Interviewer: How does a nanobody grip a surface where acidic loops lie beside aromatic and aliphatic side chains? That is the problem posed by this site on a PorT family protein from Chryseobacterium sp. SC28.

The target sequence is: MKKIMLVGAIALFGAMNAQTKFGLKAGGNLSSVSNTEDNESKFGFYGGAFANMPLSASFNIQPELIYSGKGVSFDGAGDPRLNLDYISVPVFFQYEATPQFYLEAGPEFSFLISAKTKYDGASVDVKDSINGFDLGIGLGAGYNFTASFGANIRYVAGVTDILKDNEDDAYTNGVLQLGLTYTFQK

The starting nanobody is: QVQLVESGGGLVQPGGSLRLSCAASGFTVSENDMAWFRQAPGKEREGVSWLYKDLNLATYVDSVKDRFTISRHNANNTVYLQMNMLKPEDTAIYYCAAYVTWKYPGGREYYKYWGQGTQVTVSS

Predicted complex (target, then binder):
């Protein structure tokens, strides 16, 4: 019974509104952390799977399970950067403005799997200093070139502090994502 | 004229403690990233601890984690390394390092500065 409500809701909703379609997505991240000085965007990758669940003729809900490489680079001696690796669960609502073009928004729930600093060639584990959970809100758009193949752009703004026990201004993730989607057909 | 002067090294028994000091002049420690490095006899210089200005984050290599603490005192422009539970393998010359960004009209320049080092010897 551990997943009865979630599985039941997905199954019933898919049967009631339209076929649920599964897919894969992958792309690049440009990430930063708010309230840092001399920061630069850090390049990373994301990838994973999604379930596209129609709610109506023009609206979908799309839960996802992805790896997402976030963090920040700094403009300074030693090429300092902070690498934050997450397993993320975006749950986005999509509006299909045309059969090919959609807009989307929703929460992203992220769970930290690795946190490291790189400085002057040294890589140091800092997971004990980073919060294990990160909440973000995102906006995005996508274009489906075919029934299966599409592109997606998304910006996710973190709303929770990434540092544990921080008494100063919050440091929040910011991630621009650009990638490709592949939706399995039957 | 940037200068880093380490002090506080010496001979200590295993399990003992020392506090190293790095007095800085020519720049402000709170506005730049600071670090401690060490070089054991016959080995390459290795990083020990970093203090990042942007994230107010202190980091440590695994071998010293939970034993060493890096900090700074802005009023005297000094960085410290508190070393507890010292082991013979901590024996090394300890160097203070600063990663300084100089800002001027039309650009920035990045420099890494070193102190002269202070000897730490852990021996019974």
């Amino acid at each position: 019974m551990k997943k009865i409500m979630l599985v039941g809701a997905i199954a019933l909703f898919g049967a009631m509104n339209a076929q649920t379609k599964f897919g894969l997505k992958a792309g690049g991240n440009l990430s930063s952390v708010s309230n840092t000085e001399d920061n630069e965007s850090k390049f990373g990758f994301y990838g994973g799977a999604f379930a596209n669940m129609p709610l109506s003729a023009s609206f979908n809900i799309q839960p996802e399970l992805i790896y997402s490489g976030k963090g920040v680079s700094f403009d300074g001696a030693g090429d300092p950067r902070l690498n934050l690796d997450y397993i993320s669960v975006p749950v986005f609502f999509q509006y299909e403005a045309t059969p090919q073009f959609y807009l989307e928004a929703g929460p992203e729930f992220s769970f930290l799997i690795s946190a490291k600093t790189k400085y002057d060639g040294a890589s140091v584990d800092v997971k004990d200093s980073i919060n294990g959970f990160d909440l973000g809100i995102g906006l995005g758009a996508g274009y489906n070139f075919t029934a299966s193949f599409g592109a997606n752009i998304r910006y996710v703004a973190g709303v929770t502090d990434i540092l544990k026990d921080n008494e100063d201004d919050a440091y929040t993730n910011g991630v621009l994502q650009l990638g490709l989607t592949y939706t399995f057909q039957k | 004229q940037v200068q880093l002067v380490e002090s506080g090294g010496g001979l200590v028994q295993p399990g003992g403690s020392l506090r190293l000091s790095c007095a800085a002049s020519g720049f402000t420690v709170s506005e730049n990233d600071m670090a401690w490095f060490r070089q054991a006899p016959g080995k390459e210089r290795e990083g020990v601890s970093w203090l990042y200005k942007d994230l107010n984050l202190a980091t440590y290599v695994d071998s010293v984690k939970d034993r060493f603490t890096i900090s700074r005192h802005n009023a005297n422009n000094t960085v410290y390394l508190q070393m507890n539970m010292l082991k013979p393998e901590d024996t090394a010359i300890y160097y203070c390092a600063a990663y300084v960004t100089w800002k001027y009209p039309g650009g920035r320049e990045y420099y890494k500065y070193w102190g002269q080092g202070t000897q730490v010897t852990v021996s019974s």

Designer: Every structure and effect here is predicted, and none comes from a binding measurement. Numbering runs sequentially along each chain, without an antibody scheme. Mutations are always in the nanobody, and the residues they touch belong to the target.

Interviewer: The first trial changes Asp33 to Ser in CDR1 and Thr59 to Ile in CDR2. Asp33 hydrogen-bonds to target Tyr119, while Thr59 rests on Val124 and Val126. What happens?

Designer: The pair is predicted to impair binding, and yields no reliable pose. Serine may be too short to reach Tyr119, though either mutation could be responsible.

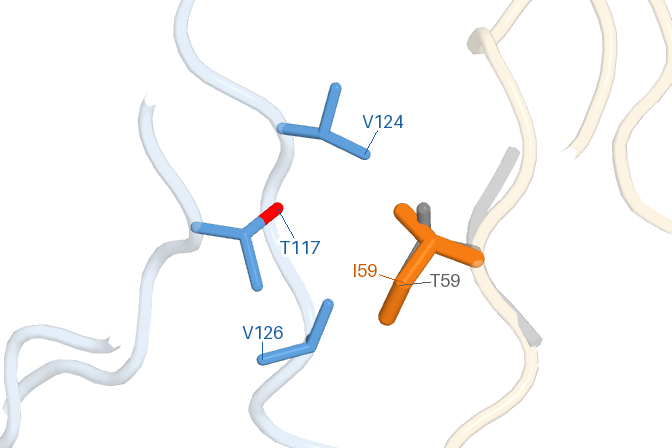
Thr59 to Ile near target Thr117, Val124 and Val126, with the old side chain gray, the new one orange and target residues blue. Only one of the repeated predictions is pictured each time, with dashes for its possible hydrogen bonds; the text goes by what most predictions agree on, which may be fewer bonds.

Interviewer: Back on the starting design, what about Leu57 to Asn in CDR2 with Arg108 to Asn in CDR3? Leu57 grazes Thr117 and Ser129, and Arg108 forms salt bridges with Asp38 and Asp75.

Designer: That is predicted to be harmful. The nanobody's placement becomes uncertain, plausibly because a short, neutral amide cannot replace arginine's attraction to two carboxylates.

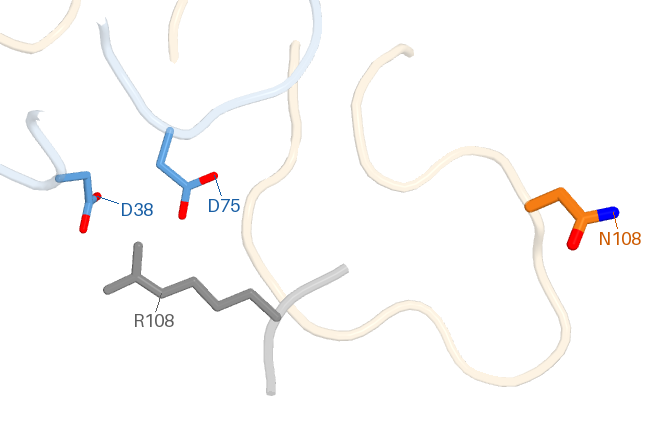
Arg108 to Asn, overlaid on the earlier pose, with target Asp38 and Asp75.

Interviewer: And Leu57 to Met with Tyr110 to Phe? That CDR3 tyrosine hydrogen-bonds to Asp75 and lies along Asp75, Gly76 and Ala77.

Designer: These are predicted to impair binding, leaving no trustworthy pose. Phenylalanine lacks the hydroxyl, which may matter, but the methionine's effect cannot be separated out.

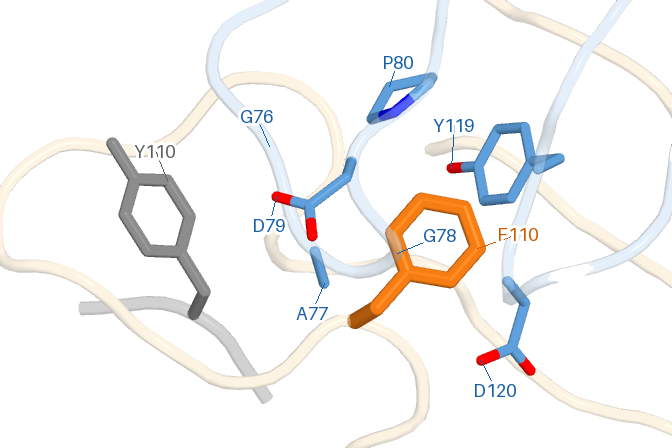
Tyr110 to Phe, overlaid on the earlier pose, with target Gly76 through Pro80, Tyr119 and Asp120.

Interviewer: Next are Tyr52 to Met and Lys53 to Arg in CDR2. Tyr52 hydrogen-bonds to Thr117 and packs against it and Tyr119; Lys53 pairs with Asp38.

Designer: The exchange is predicted to be harmless but brings no gain, so the starting sequence remains the working design. Met52 touches Phe74 and Tyr119, and Arg53 keeps the salt bridge. Nanobody Leu57 gains Val126, while nanobody Tyr99 loses contact with Gly78 and Tyr119 and its hydrogen bond to Asp120. Gains and losses may simply cancel.

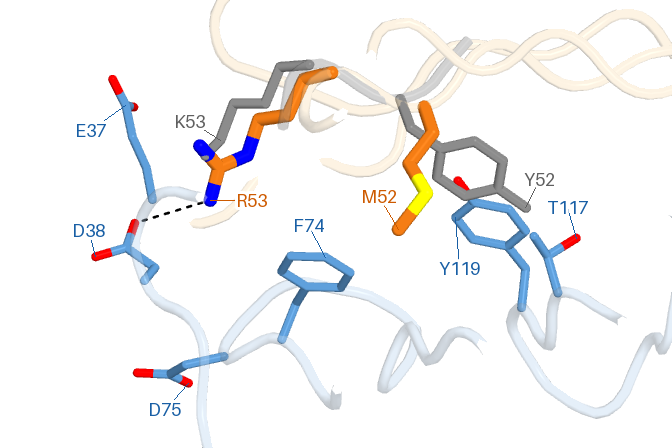
Tyr52 to Met and Lys53 to Arg, with target Glu37, Asp38, Phe74, Asp75, Thr117 and Tyr119.

Interviewer: What of Asp54 to Asn and Asn56 to Pro, also in CDR2? Asp54 touches Phe74 and hydrogen-bonds to the backbone of Glu37, close to that residue's negative charge. Asn56 has no steady partner.

Designer: Together they are predicted to improve binding, and both enter the working design. Asn54 keeps the backbone bond and the Phe74 contact, while Pro56 settles against Leu163 and Tyr171. Relief of charge repulsion and added nonpolar contact are both plausible reasons, and proline may also stiffen the loop.

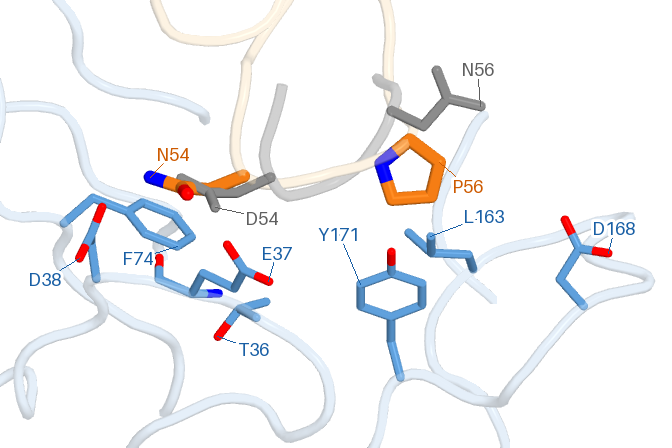
Asp54 to Asn and Asn56 to Pro, with target Glu37, Phe74, Leu163 and Tyr171.

Interviewer: From there, take Pro56 to Met and Tyr99 to Val. The proline has those new partners, and Tyr99, in CDR3, packs against Ala77, Gly78, Tyr119 and Asp120, hydrogen-bonding to the last.

Designer: This trial is predicted to be very harmful, with no dependable pose. Valine probably cannot bridge two stretches of the target as tyrosine does, and losing proline may add to the cost.

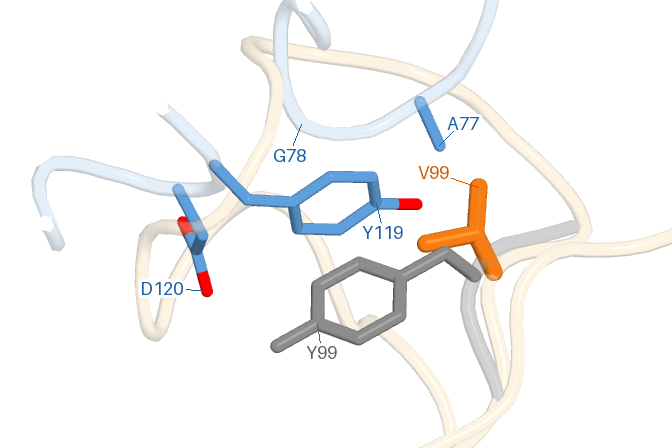
Tyr99 to Val, overlaid on the earlier pose, with target Ala77, Gly78, Tyr119 and Asp120.

Interviewer: How about Leu55 to Tyr with Thr59 to Phe? In the working design, CDR2's Leu55 contacts Phe74 and Tyr171, and Thr59 contacts Val126.

Designer: The two rings are predicted to impair binding severely. No convincing arrangement emerges, so crowding at one or both positions is only an inference.

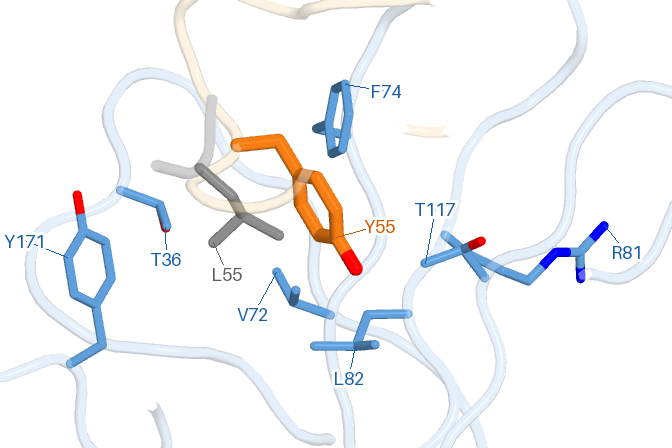
Leu55 to Tyr, with target Thr36, Phe74, Leu82 and Tyr171.

Interviewer: Suppose Tyr99 to Leu accompanies Tyr110 to Phe. The original residues hydrogen-bond to Asp120 and Asp75, respectively, and both touch Ala77.

Designer: That combination is predicted to be strongly harmful, and the pose is unresolved. Neither replacement has a hydroxyl, so CDR3 may lose two polar anchors at once.

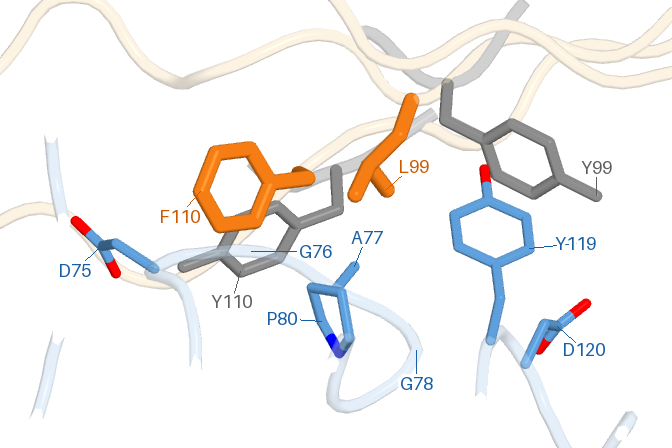
Tyr99 to Leu and Tyr110 to Phe, with target Asp75, Gly76, Ala77, Tyr119 and Asp120.

Interviewer: What about Pro56 to Leu and Thr59 to Leu, where the originals meet Leu163 and Tyr171, and Val126, respectively?

Designer: The leucines are predicted to impair binding, without a credible pose. Greasier side chains need not suit nonpolar partners if the shape is unsuitable. Still, every larger residue at 59 comes with another mutation, so its share is unknown.

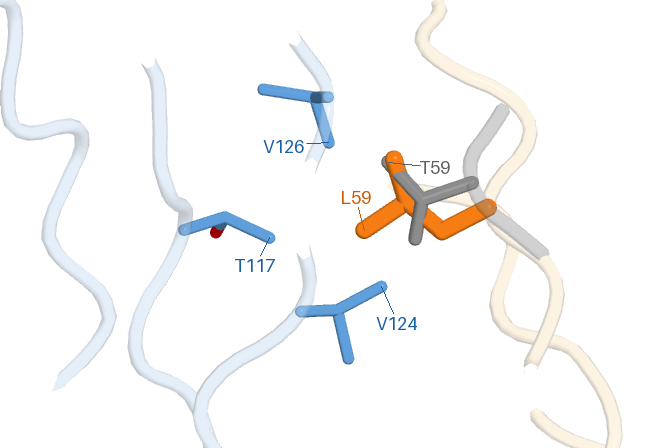
Thr59 to Leu, with target Thr117, Val124 and Val126.

Interviewer: Now Lys103 to Arg and Tyr110 to Asp, both in CDR3. Lys103 has no lasting contact in the working design; Tyr110 bonds to Asp75 and lies on Gly76 and Ala77.

Designer: This is predicted to be harmless, with binding about level, and is not carried forward. Asp110 keeps only Ala77, but Arg103 forms a salt bridge with Asp75. That may compensate for the lost hydrogen bond, which suggests tyrosine itself is dispensable at 110.

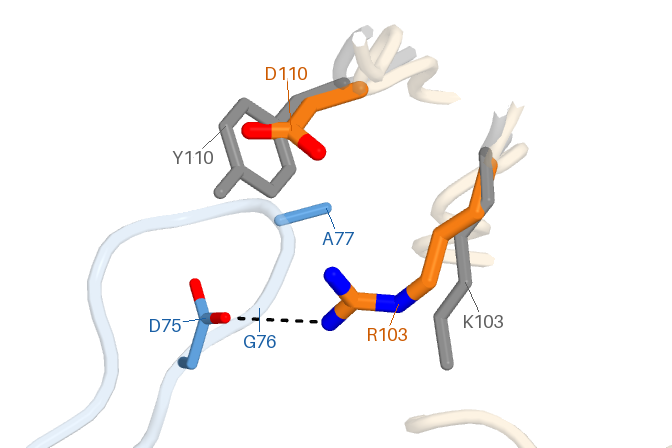
Tyr110 to Asp and Lys103 to Arg, with target Asp75, Gly76 and Ala77.

Interviewer: And Tyr52 to Ala with Tyr99 to Phe? Both tyrosines touch Tyr119, with hydrogen bonds to Thr117 and Asp120, respectively.

Designer: They are predicted to impair binding greatly, and the complex has no well-defined geometry. Alanine gives up most of the packing surface and phenylalanine the hydroxyl; either loss could be decisive.

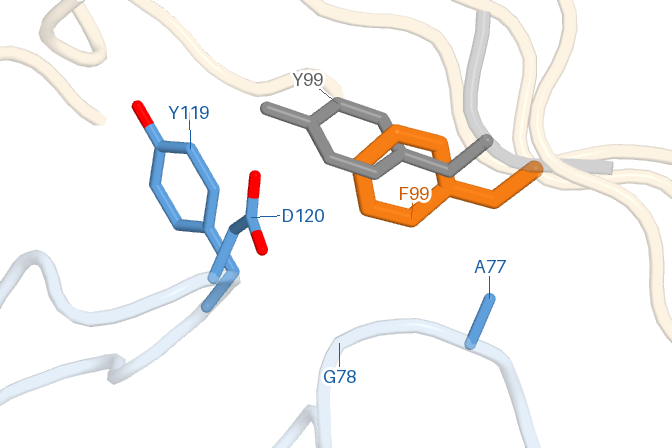
Tyr99 to Phe, with target Ala77, Gly78, Tyr119 and Asp120.

Interviewer: Consider Tyr52 to Val with Asn54 to His. Tyr52 lies on Thr117 and Tyr119, while Asn54 touches Phe74 and bonds to the Glu37 backbone.

Designer: This pairing is predicted to be harmful, and its pose is doubtful. Valine may lack the reach of tyrosine or methionine, and histidine may fit poorly beside the backbone.

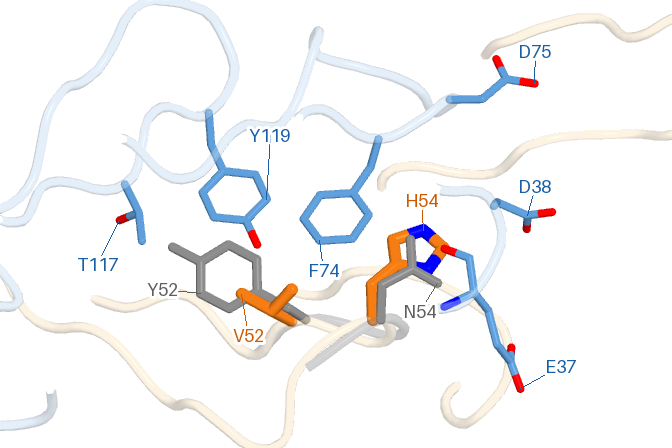
Asn54 to His and Tyr52 to Val, with target Glu37, Phe74, Thr117 and Tyr119.

Interviewer: What does Tyr99 to Leu do alongside Arg108 to Phe? Tyr99 spans Ala77 to Asp120, and Arg108 now has its salt bridge with Asp75.

Designer: The mutations are predicted to impair binding sharply, again with no settled pose. Both remove polar partners of target aspartates. Every replacement of Tyr99 has accompanied a large loss, which implicates that position without isolating it.

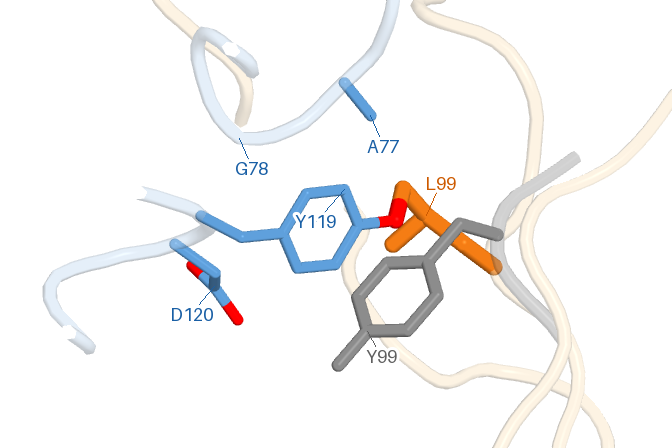
Tyr99 to Leu, with target Ala77, Gly78, Tyr119 and Asp120.

Interviewer: Then Tyr52 to Trp with Tyr110 to His? Those tyrosines hydrogen-bond to Thr117 and Asp75, and pack against Tyr119 and the Gly76–Ala77 stretch, respectively.

Designer: The pair is predicted to be very helpful, and joins the working design. Trp52 loses the hydrogen bond but spreads across Phe74, Pro80, Arg81, Thr117 and Tyr119. His110 bonds to Asp75 and packs along Asp75, Gly76 and Ala77. Nanobody framework residue Phe37 gains Asp120, while nanobody Trp50 loses Val124. The broader indole probably fills its space better as histidine preserves the polar link, though neither earns separate credit.

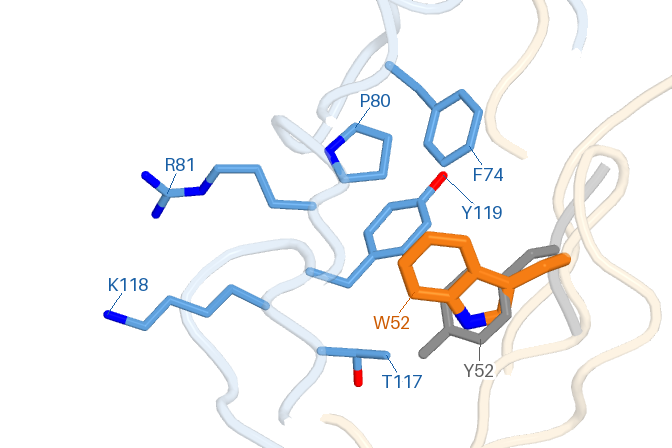
Tyr52 to Trp, with target Phe74, Pro80, Arg81, Thr117, Lys118 and Tyr119.

Interviewer: On that background, what about Lys53 to Val and Leu55 to Ile? Lys53 has its salt bridge with Asp38, and Leu55 sits against Phe74 and Tyr171.

Designer: These are predicted to improve binding, so the working design takes both. Val53 has no steady partner, but Ile55 adds Leu163 to leucine's contacts, and nanobody framework residue Lys65 regains a hydrogen bond to the Asp125 backbone. Better nonpolar fit may outweigh the salt bridge, since exposed ion pairs often contribute little.

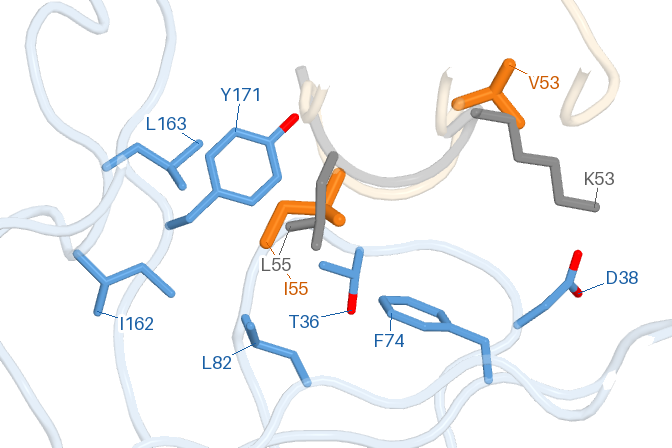
Leu55 to Ile and Lys53 to Val, with target Asp38, Phe74, Leu163 and Tyr171.

Interviewer: What follows from Asn54 to Ser with Leu57 to Ser? Asn54 bonds to the Glu37 backbone and touches Glu37 and Phe74; Leu57 only brushes Leu82, Thr117, Ser129 and Leu163.

Designer: The serines are predicted to be very harmful. Ser54 keeps the backbone bond and Phe74 but stops packing against Glu37, Ser57 has no steady contact, and nanobody Ile55 loses Tyr171. These modest changes do not fully explain so large a drop. Leu57 may help support the loop.

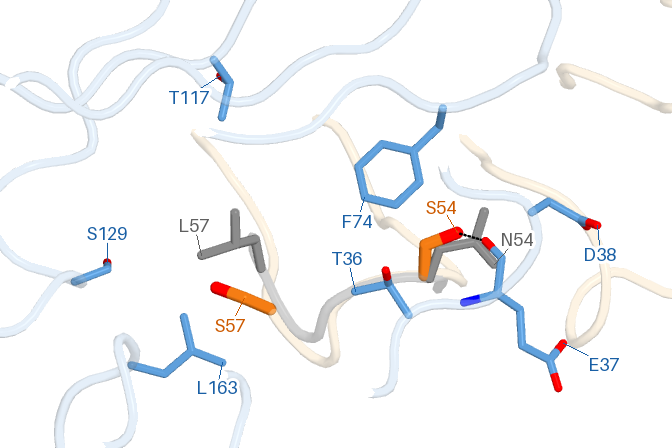
Asn54 to Ser and Leu57 to Ser, with target Glu37, Phe74, Thr117, Ser129 and Leu163.

Interviewer: Which design comes out best overall?

Designer: The working design carrying Trp52, Val53, Asn54, Ile55, Pro56 and His110. It is predicted to bind far better than the start, with a confidently modelled interface.

Its sequence is: QVQLVESGGGLVQPGGSLRLSCAASGFTVSENDMAWFRQAPGKEREGVSWLWVNIPLATYVDSVKDRFTISRHNANNTVYLQMNMLKPEDTAIYYCAAYVTWKYPGGREHYKYWGQGTQVTVSS

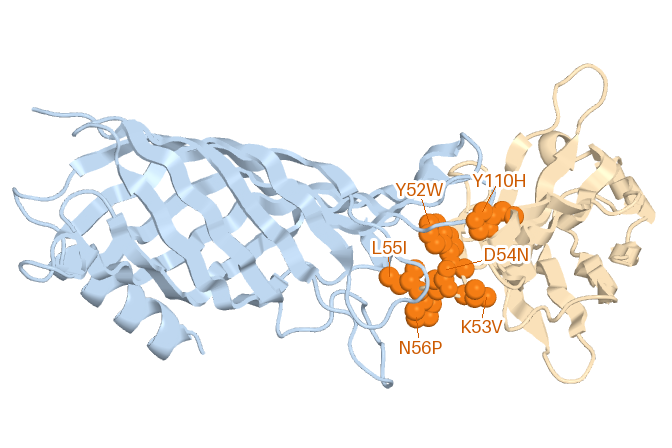
The whole final complex, with the target pale blue, the nanobody pale orange and side chains that differ from the start as orange spheres.

Interviewer: So what does this target want from a binder?

Designer: In CDR2, the predictions favor a broad aromatic at 52 between target Phe74 and Tyr119, a neutral amide at 54 beside Glu37, and compact nonpolar residues at 55 and 56 against Leu163 and Tyr171. Position 53 needs no positive charge. Nanobody Asp33 and Trp50 also engage target Tyr119.

In CDR3, they favor tyrosine at 99 reaching target Ala77, Tyr119 and Asp120, a hydrogen-bond donor such as histidine at 110 for Asp75, and the positive Arg108 and Lys112 facing the target's aspartates.

They disfavor negative charge at 54, small residues at 52, a bulky ring at 55, larger side chains at 59, and replacing Leu57 or Tyr99. Since all mutations come in pairs, each of these preferences remains an inference.